# A helical site on a DUF1844 domain-containing protein and its nanobody interface

A single phenylalanine, the only aromatic residue in the site, marks the helical face studied here. Alanines and leucines surround it, acidic residues lie close by, and a proline-rich loop borders it. The target was the DUF1844 domain-containing protein from a Myxococcales bacterium, and the binder was a nanobody. All structures and outcomes below were computed by a prediction model, and none has been tested by experiment.

Target sequence: MTAPEPSLSDLAEFIAALALAAMGRSPIPGEELPVDRDRAQWLIGLIGKLEASLGPQVDATERQQIVQVLSQLRGLYAKL

Starting nanobody sequence: QVQLQESGGGVVGPGGSLRLACAFSGRINGAWSIAWFRQTPGEERDFVAAIRLYDGKTSYGDFVEGRFTITRDNAKNTVNLQMNFLKPEDTADYYCAAIPPLAQSPENGYWGQGTQVTVSS

Co-folded model of the target and the binder:
Amino acid sequence: MTAPEPSLSDLAEFIAALALAAMGRSPIPGEELPVDRDRAQWLIGLIGKLEASLGPQVDATERQQIVQVLSQLRGLYAKL
Amino acid sequence: QVQLQESGGGVVGPGGSLRLACAFSGRINGAWSIAWFRQTPGEERDFVAAIRLYDGKTSYGDFVEGRFTITRDNAKNTVNLQMNFLKPEDTADYYCAAIPPLAQSPENGYWGQGTQVTVSS
């Protein structure tokens, strides 16, 4: 088992965790988090800028993972 | 692939202690949480405890009432649940789960096979 080296999709997932928390969402039952819509929007935008800056060096699988993260967050934000 | 293996279950008298371990492997990043749930036959799973990997933030179900402690052993990719002052109502199958933040709920995480804890007089 190789030691995990952080990828761009790992970074996007970490920023997504912050955005989810800012939307009041936690996967842990009973955890209540305050909603900060402006912070959530800003963090989602940050992932959007990361996605837009991906060059041809980033393989298709990693690019698609970041696109899917962004799509999920935008969908959740729209329901907020 | 993400894999989890529970151990440490057994039979103990009321007031006793047990220490459960959850060994995890695979691609898990620090934003994920490792959690313990328990289930009795015919009932839904109850949340027991969780620890977020990057900062060690913990959460506990209300019924724990300070009796259980969740900790992480960074050197061994293991999360432990120390259970003290056990009661007959703590009798259940205990499951470990790895929960990514985008899962939205624990059932969409990765689950171990469970370990039985029995508290009987």
């Amino acid at each position: 088992m190789t030691a995990p080296e952080p990828s761009l999709s790992d970074l996007a997932e970490f920023i997504a965790a912050l955005a989810l928390a800012a939307m009041g969402r936690s996967p842990i039952p009973g955890e209540e988090l305050p909603v900060d819509r402006d912070r959530a929007q800003w963090l989602i935008g940050l992932i959007g800028k990361l996605e837009a800056s991906l060059g041809p060096q980033v393989d298709a699988t990693e690019r698609q993972q970041i696109v899917q993260v962004l799509s999920q967050l935008r969908g959740l934000y729209a329901k907020l | 692939q993400v894999q989890l293996q529970e151990s440490g279950g057994g039979v103990v008298g009321p007031g006793g202690s047990l220490r459960l371990a959850c060994a995890f492997s695979g691609r898990i990043n620090g934003a994920w949480s490792i959690a313990w749930f328990r289930q009795t036959p015919g009932e839904e799973r109850d949340f027991v405890a969780a620890i977020r990997l990057y900062d060690g933030k913990t959460s506990y179900g209300d019924f724990v009432e300070g009796r259980f402690t969740i900790t992480r052993d960074n050197a061994k990719n293991t999360v432990n649940l120390q259970m003290n002052f056990l009661k007959p109502e703590d009798t259940a199958d205990y499951y470990c789960a790895a929960i990514p933040p985008l899962a939205q709920s624990p059932e969409n995480g990765y689950w171990g096979q469970g370990t039985q804890v029995t508290v009987s007089s």

Residues are numbered sequentially along each chain. The phenylalanine is target F14, with D10 and E13 nearby on its helix, while P27, I28, P29 and E31 belong to the loop. In the starting design, binder R27 formed a salt bridge with target D10, and N29 and W32 hydrogen-bonded to E13. Binder A31 and Y54 lay against F14. K57 paired with E31, and L102 sat among L20, V69 and L73.

## CDR1 over F14 and the CDR3 tip

For the G30H+P101V+L102S mutant, the predicted strength of binding shrank sharply. In the parent sequence, G30 made slight contact with target F14, P101 lay against E13 and A17, and L102 met L20, V69 and L73. The model found no reliable placement for the mutant, so the new contacts cannot be read. Serine offers much less nonpolar surface than leucine, which may have contributed, but the three substitutions were not separated. The parent sequence stayed as it was.

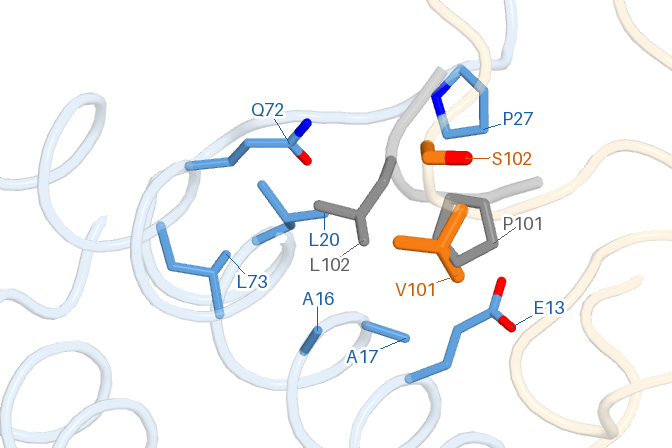
Close-up of P101V and L102S near target residues E13, A17, L20 and L73, with the old side chains gray, the new ones orange and the target's residues blue. These views use one predicted model apiece and draw its polar contacts as dashes; the text goes by what most predictions agree on, which may be fewer bonds.

For the G30M mutant, binding to the target probably improved, according to the prediction. Like the glycine before it, M30 made only light contact with target F14. Elsewhere, binder W32 came to rest on E13 and the backbone of L102 gained a hydrogen bond to Q72, while P101 lost its contact with E13. Methionine's nonpolar side chain plausibly suits a position beside an aromatic ring. G30M was carried into the parent sequence.

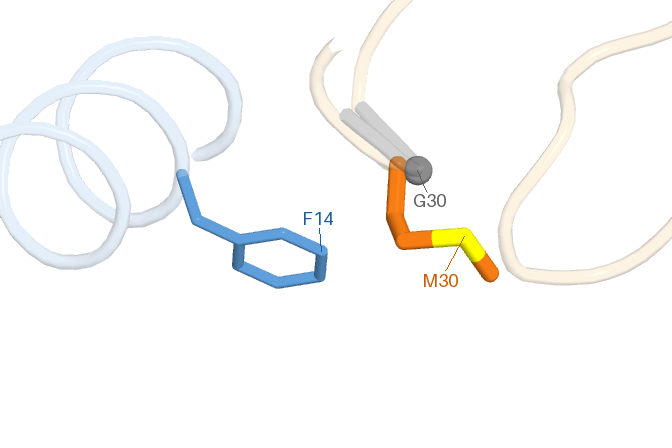
Close-up of G30M beside target residue F14.

Benchmarked against the parent sequence, the N29Y+P101R mutant ranked far lower for predicted binding. N29 had hydrogen-bonded to target E13 and to the backbone of D10, and P101 had rested on A17. No dependable pose emerged for the mutant. A large, charged arginine seems a poor match for the small, nonpolar A17, though the tyrosine could equally have been responsible. Neither substitution was kept.

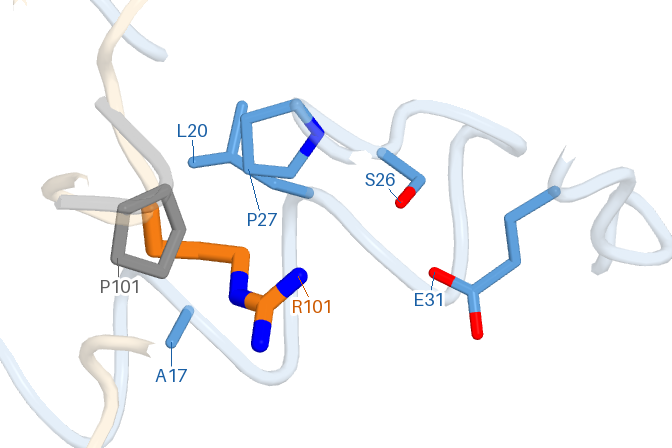
Close-up of P101R, laid onto the earlier design's pose, near target residues A17, L20, P27 and E31.

## CDR3 and its CDR2 neighbor

For the P101M+P106D mutant, the strength of binding was predicted to shrink sharply. Before the change, P101 touched target A17 and P106 lay against P29. The mutant's arrangement could not be modelled with confidence. Aspartate's charge may have suited the nonpolar surface of P29 badly, but the pair left the effect of each substitution open. The parent sequence was unchanged.

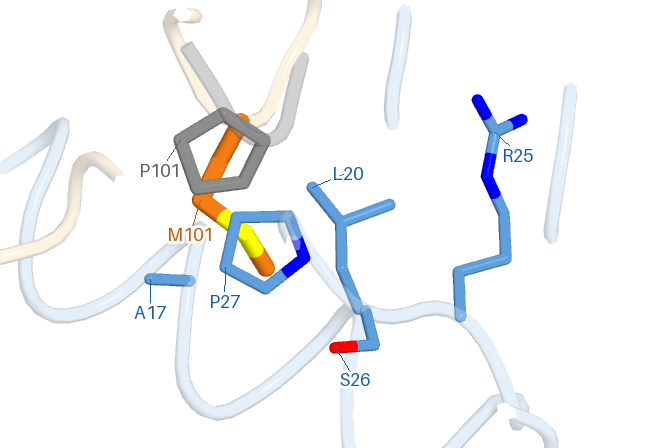
Close-up of P101M near target residues A17, L20, R25 and P27.

For the Y54V+S105Q+P106D mutant, predicted binding to the target probably deteriorated by a large margin. Y54 had covered target F14, S105 had grazed P27, and P106 had met P29. Again the model gave no trustworthy pose. Valine lacks tyrosine's aromatic ring, a possible loss beside F14, yet P106D was also present and no single cause can be assigned. All three substitutions were dropped.

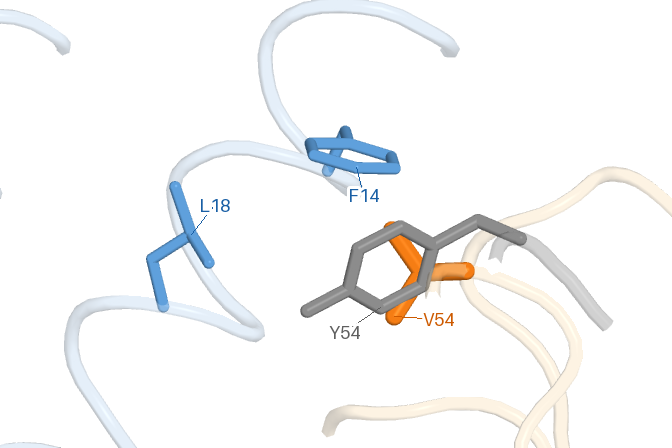
Close-up of Y54V, laid onto the earlier design's pose, near target residues F14 and L18.

Benchmarked against the parent sequence, the A31G+P101M+Q104L mutant ranked higher for predicted binding. M101 reached target A17, L20, A21 and P27, where P101 had met only A17. G31 kept just a light touch on F14 and A17. L104 gave up the hydrogen bond that Q104 had made to R25, and its contacts with L20, S26, P27, Q72 and L76 were slight. Binder N29 moved onto F14 but lost its hydrogen bond to E13, Y54 gained L18, and L102 lost its packing against Q72. Methionine's longer nonpolar side chain probably fitted the greasy helix face, although the gain belongs to the three substitutions together. All three entered the parent sequence.

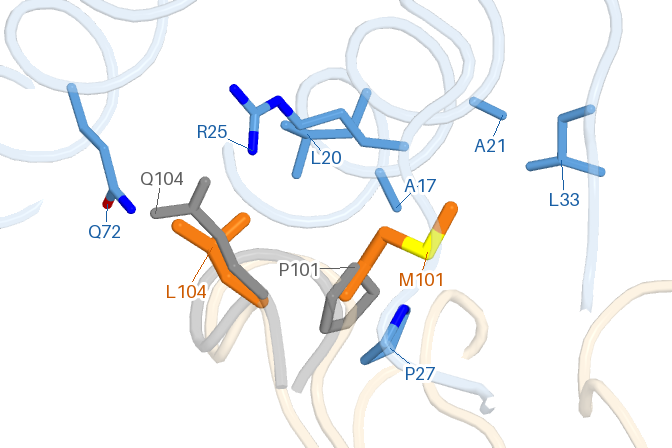
Close-up of P101M and Q104L near target residues A17, L20, A21, R25 and P27.

For the L102K+L104Q mutant, the predicted strength of binding persisted at about the same level. L102 had rested on target E13, A16, L20 and V69, with a backbone hydrogen bond to Q72; K102 only brushed L20 and Q72. Q104 had slight contact with R25. Binder R27 also lost its hydrogen bond to the backbone of E5, and M101 its contact with P27. These losses do not explain why the prediction held steady. The parent sequence was retained.

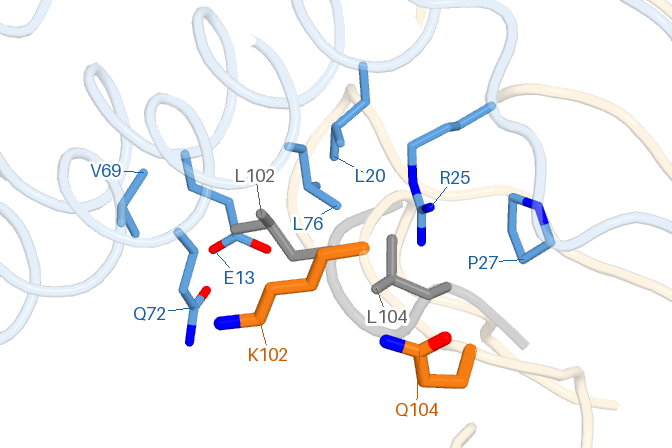
Close-up of L102K and L104Q near target residues E13, L20, R25, V69 and Q72.

## The proline edge and the acidic helix

For the P106N mutant, binding to the target probably deteriorated, with a large predicted drop. P106 had lain against target P29, whereas N106 held no lasting contact with the target. Binder S33 gained P27 and S59 gained I28, but R27 lost its hydrogen bond to the backbone of E5 and L102 its contact with A16. Polar asparagine probably could not replace proline's nonpolar contact. As a single substitution, this tied the loss to position 106. P106 remained.

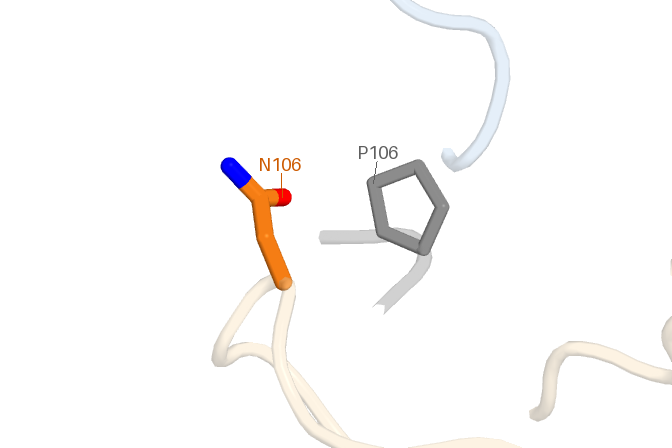
Close-up of P106N, with the old binder laid onto the new pose and no target residue close enough to be drawn.

Benchmarked against the parent sequence, the S105E mutant ranked about equally for predicted binding. Serine and glutamate alike made only glancing contact with target P27, and no other contact changed. So slight a contact probably left little to gain or lose from the new charge. S105 was retained.

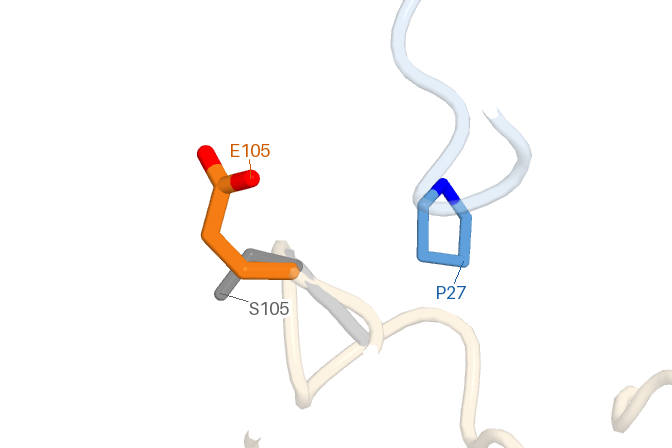
Close-up of S105E near target residue P27.

For the R27N+N29A+S105A mutant, the predicted strength of binding shrank greatly. R27 had made a salt bridge with target D10 and a hydrogen bond to the backbone of E5; N27 merely grazed P4. N29 had hydrogen-bonded to the backbone of D10 and rested on E13 and F14, but A29 kept only a faint touch on E13. A105 met P27 as lightly as S105 had. Losing the positive charge opposite D10 was a likely contributor, though N29A changed at the same time. The parent sequence stood.

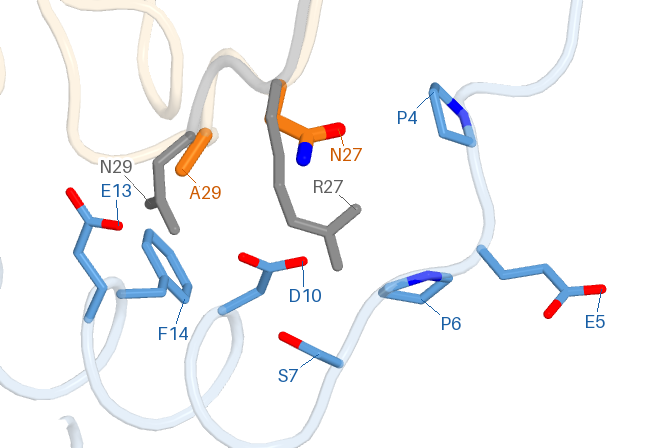
Close-up of R27N and N29A near target residues P4, E5, D10, E13 and F14.

## The leucine pocket, CDR1 and the loop border

For the L102Y mutant, binding to the target probably persisted, with little predicted change. Y102 rested on target E13 but gave up L102's contacts with A16, L20 and V69 and its backbone hydrogen bond to Q72. Binder W32 also lost its contact with E13. The contacts do not show what offset these losses. L102 stayed in the parent sequence.

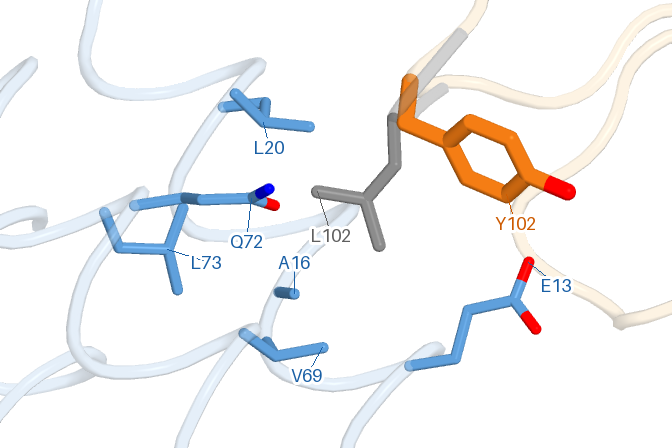
Close-up of L102Y near target residues E13, A16, L20, V69 and Q72.

Benchmarked against the parent sequence, the M30F+S59W+L104V mutant ranked far lower for predicted binding. M30 had rested on target F14, S59 had lightly touched I28 and E31, and L104 had made slight contacts around L20 and L76. The mutant had no reliable predicted pose. Tryptophan is far larger than serine and may have crowded the loop border, but nothing separated it from the other two substitutions. None was adopted.

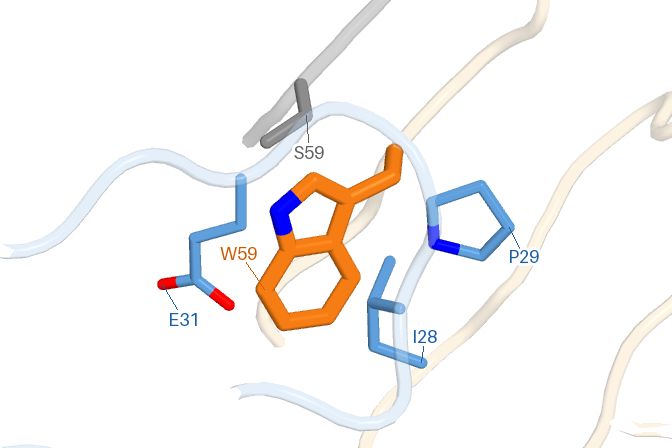
Close-up of S59W near target residues I28, P29 and E31.

For the N29Y+G31R+K57R mutant, the strength of binding was predicted to shrink severely. N29 had hydrogen-bonded to the backbone of target D10 and touched E13 and F14, G31 had skimmed F14 and A17, and K57 had formed a salt bridge with E31. No credible placement was obtained. Arginine at position 31 brought bulk and charge to a spot occupied by glycine, a plausible source of trouble, while K57R at least preserved the positive charge. The combination left the cause unsettled, and the parent sequence did not change.

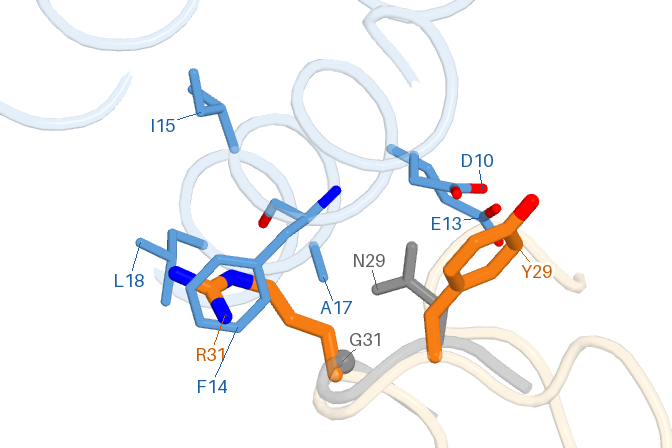
Close-up of N29Y and G31R, laid onto the earlier design's pose, near target residues D10, E13, F14 and A17.

For the G31N mutant, binding to the target probably deteriorated, and the predicted loss was large. N31 actually made more contact than G31, resting on target F14 and A17 and hydrogen-bonding to the backbone of E13. N29 also gained a hydrogen bond to E13. However, N29 and M30 both came away from F14, and R27 lost the backbone of E5. The larger side chain may have disturbed its neighbors' contacts with the aromatic ring. This single substitution isolated the effect to position 31, and G31 was kept.

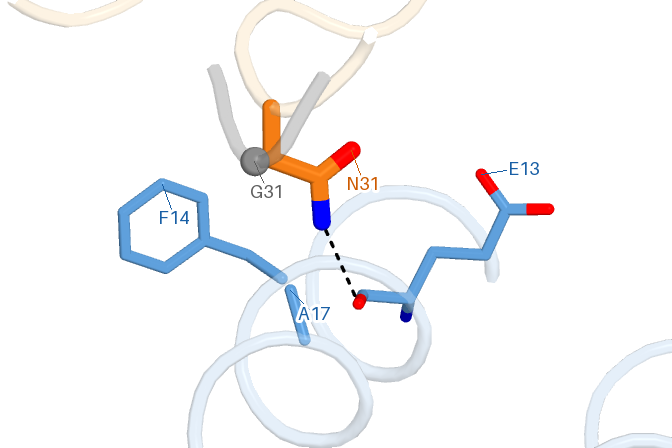
Close-up of G31N near target residues E13, F14 and A17.

## CDR1, CDR2 and the reach of CDR3

Benchmarked against the parent sequence, the I28T+D55N mutant ranked higher for predicted binding. Neither position held a lasting contact with the target before or after the change. Elsewhere, binder R27 gained a salt bridge with target E13, R52 gained one with E31, and I99 met I28, while R27 gave up the backbone of E5. Removing the negative charge of D55 may have favored binding to an acidic site, but the two substitutions were not tested apart. Both joined the parent sequence.

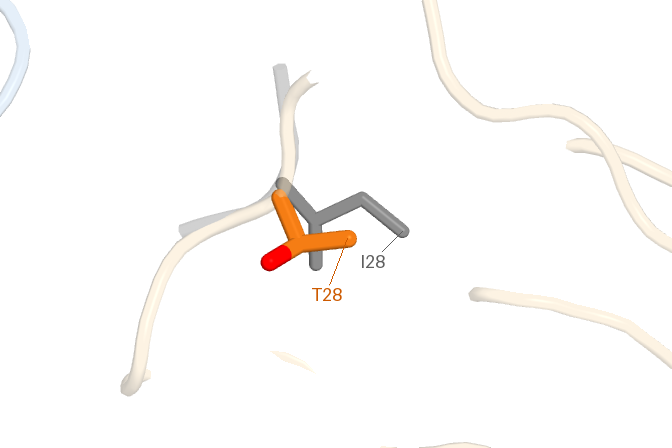
Close-up of I28T, with no target residue close enough to be drawn.

For the G31S+S33V mutant, the predicted strength of binding shrank. S31 rested on target F14, and V33 met P27 as well as the I28 that S33 had already touched. S59 also gained I28. Against this, N29 lost F14, Y54 lost L18 and I99 lost I28. The added bulk may have cost more around F14 than it supplied, though the pair did not show which substitution mattered. The parent sequence kept G31 and S33.

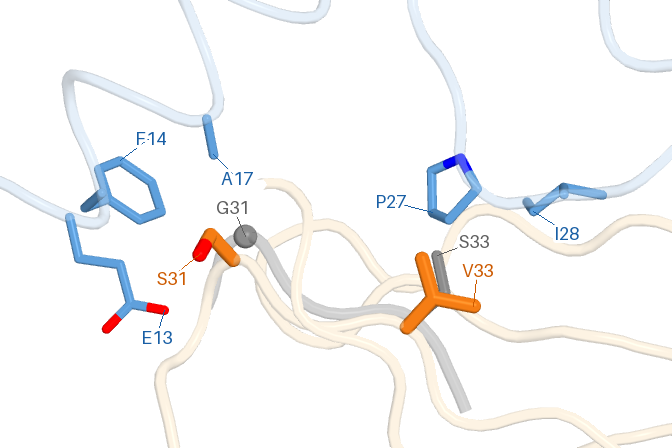
Close-up of G31S and S33V near target residues F14, A17, P27 and I28.

For the P100I+M101N+S105Y mutant, binding to the target probably deteriorated, with a very marked predicted loss. P100 had lightly touched target E13 and P27, M101 had covered A17, L20, A21 and P27, and S105 had skimmed P27. The model settled on no dependable pose. Polar asparagine was probably a poor replacement for methionine on this nonpolar surface, but its share of the loss could not be isolated. The parent sequence remained in place.

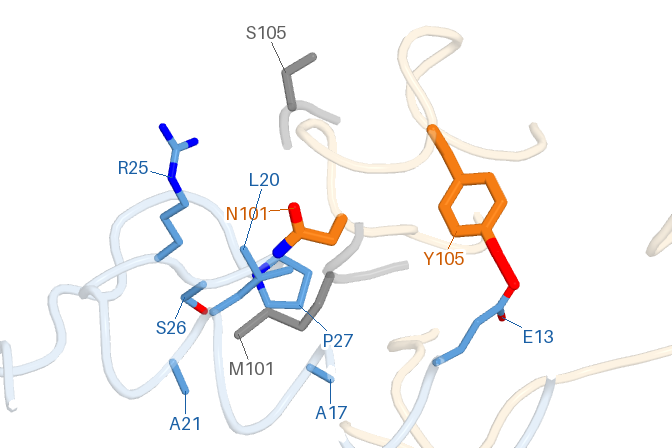
Close-up of M101N and S105Y near target residues A17, L20, A21, R25 and P27.

## The final interface

The best design overall was the parent sequence carrying I28T, G30M, A31G, D55N, P101M and Q104L. It was predicted to bind far better than the starting nanobody, and its modelled interface was confident.

Final nanobody sequence: QVQLQESGGGVVGPGGSLRLACAFSGRTNMGWSIAWFRQTPGEERDFVAAIRLYNGKTSYGDFVEGRFTITRDNAKNTVNLQMNFLKPEDTADYYCAAIPMLALSPENGYWGQGTQVTVSS

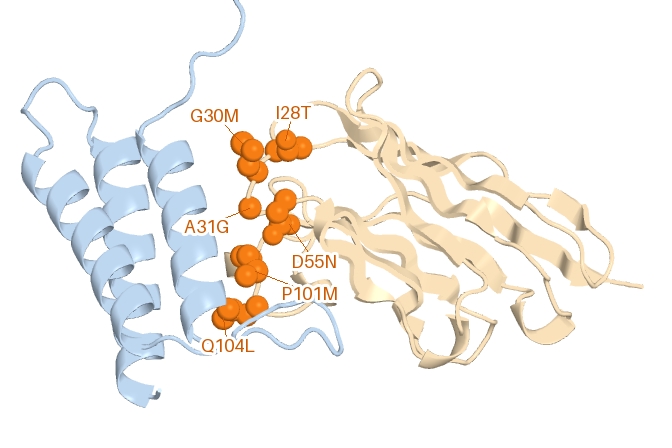
The whole final complex, with the target pale blue, the binder pale orange and the side chains that differ from the start shown as orange spheres.

## What this target wants from a binder

The predictions favored a binder that put positive charge against the acidic residues and nonpolar side chains against the helix and proline loop. In the final model, binder R27 paired with target D10 and E13, while R52 and K57 paired with E31. Removing the charge at position 27 accompanied a large loss, but only alongside other substitutions. N29, a small polar residue, served the backbone of D10; its replacements also failed only in combinations.

Around F14, the predictions favored methionine at position 30 and tyrosine at 54, with glycine at 31. Asparagine at 31 was unfavorable on its own, and serine and arginine fared poorly in company, so added bulk there is best avoided. At position 101, a long nonpolar side chain such as methionine appears suitable for A17, L20 and A21; arginine and asparagine appeared only in mutants with large predicted losses.

P106 is worth keeping against the proline loop, since asparagine alone brought a large predicted loss and aspartate appeared only in failed combinations. Positions 102 and 105 offer more freedom. Tyrosine at 102 and glutamate at 105 were each predicted to be nearly neutral, as was lysine at 102 when paired with L104Q. Extensive contact at a position therefore did not guarantee that the prediction depended on it.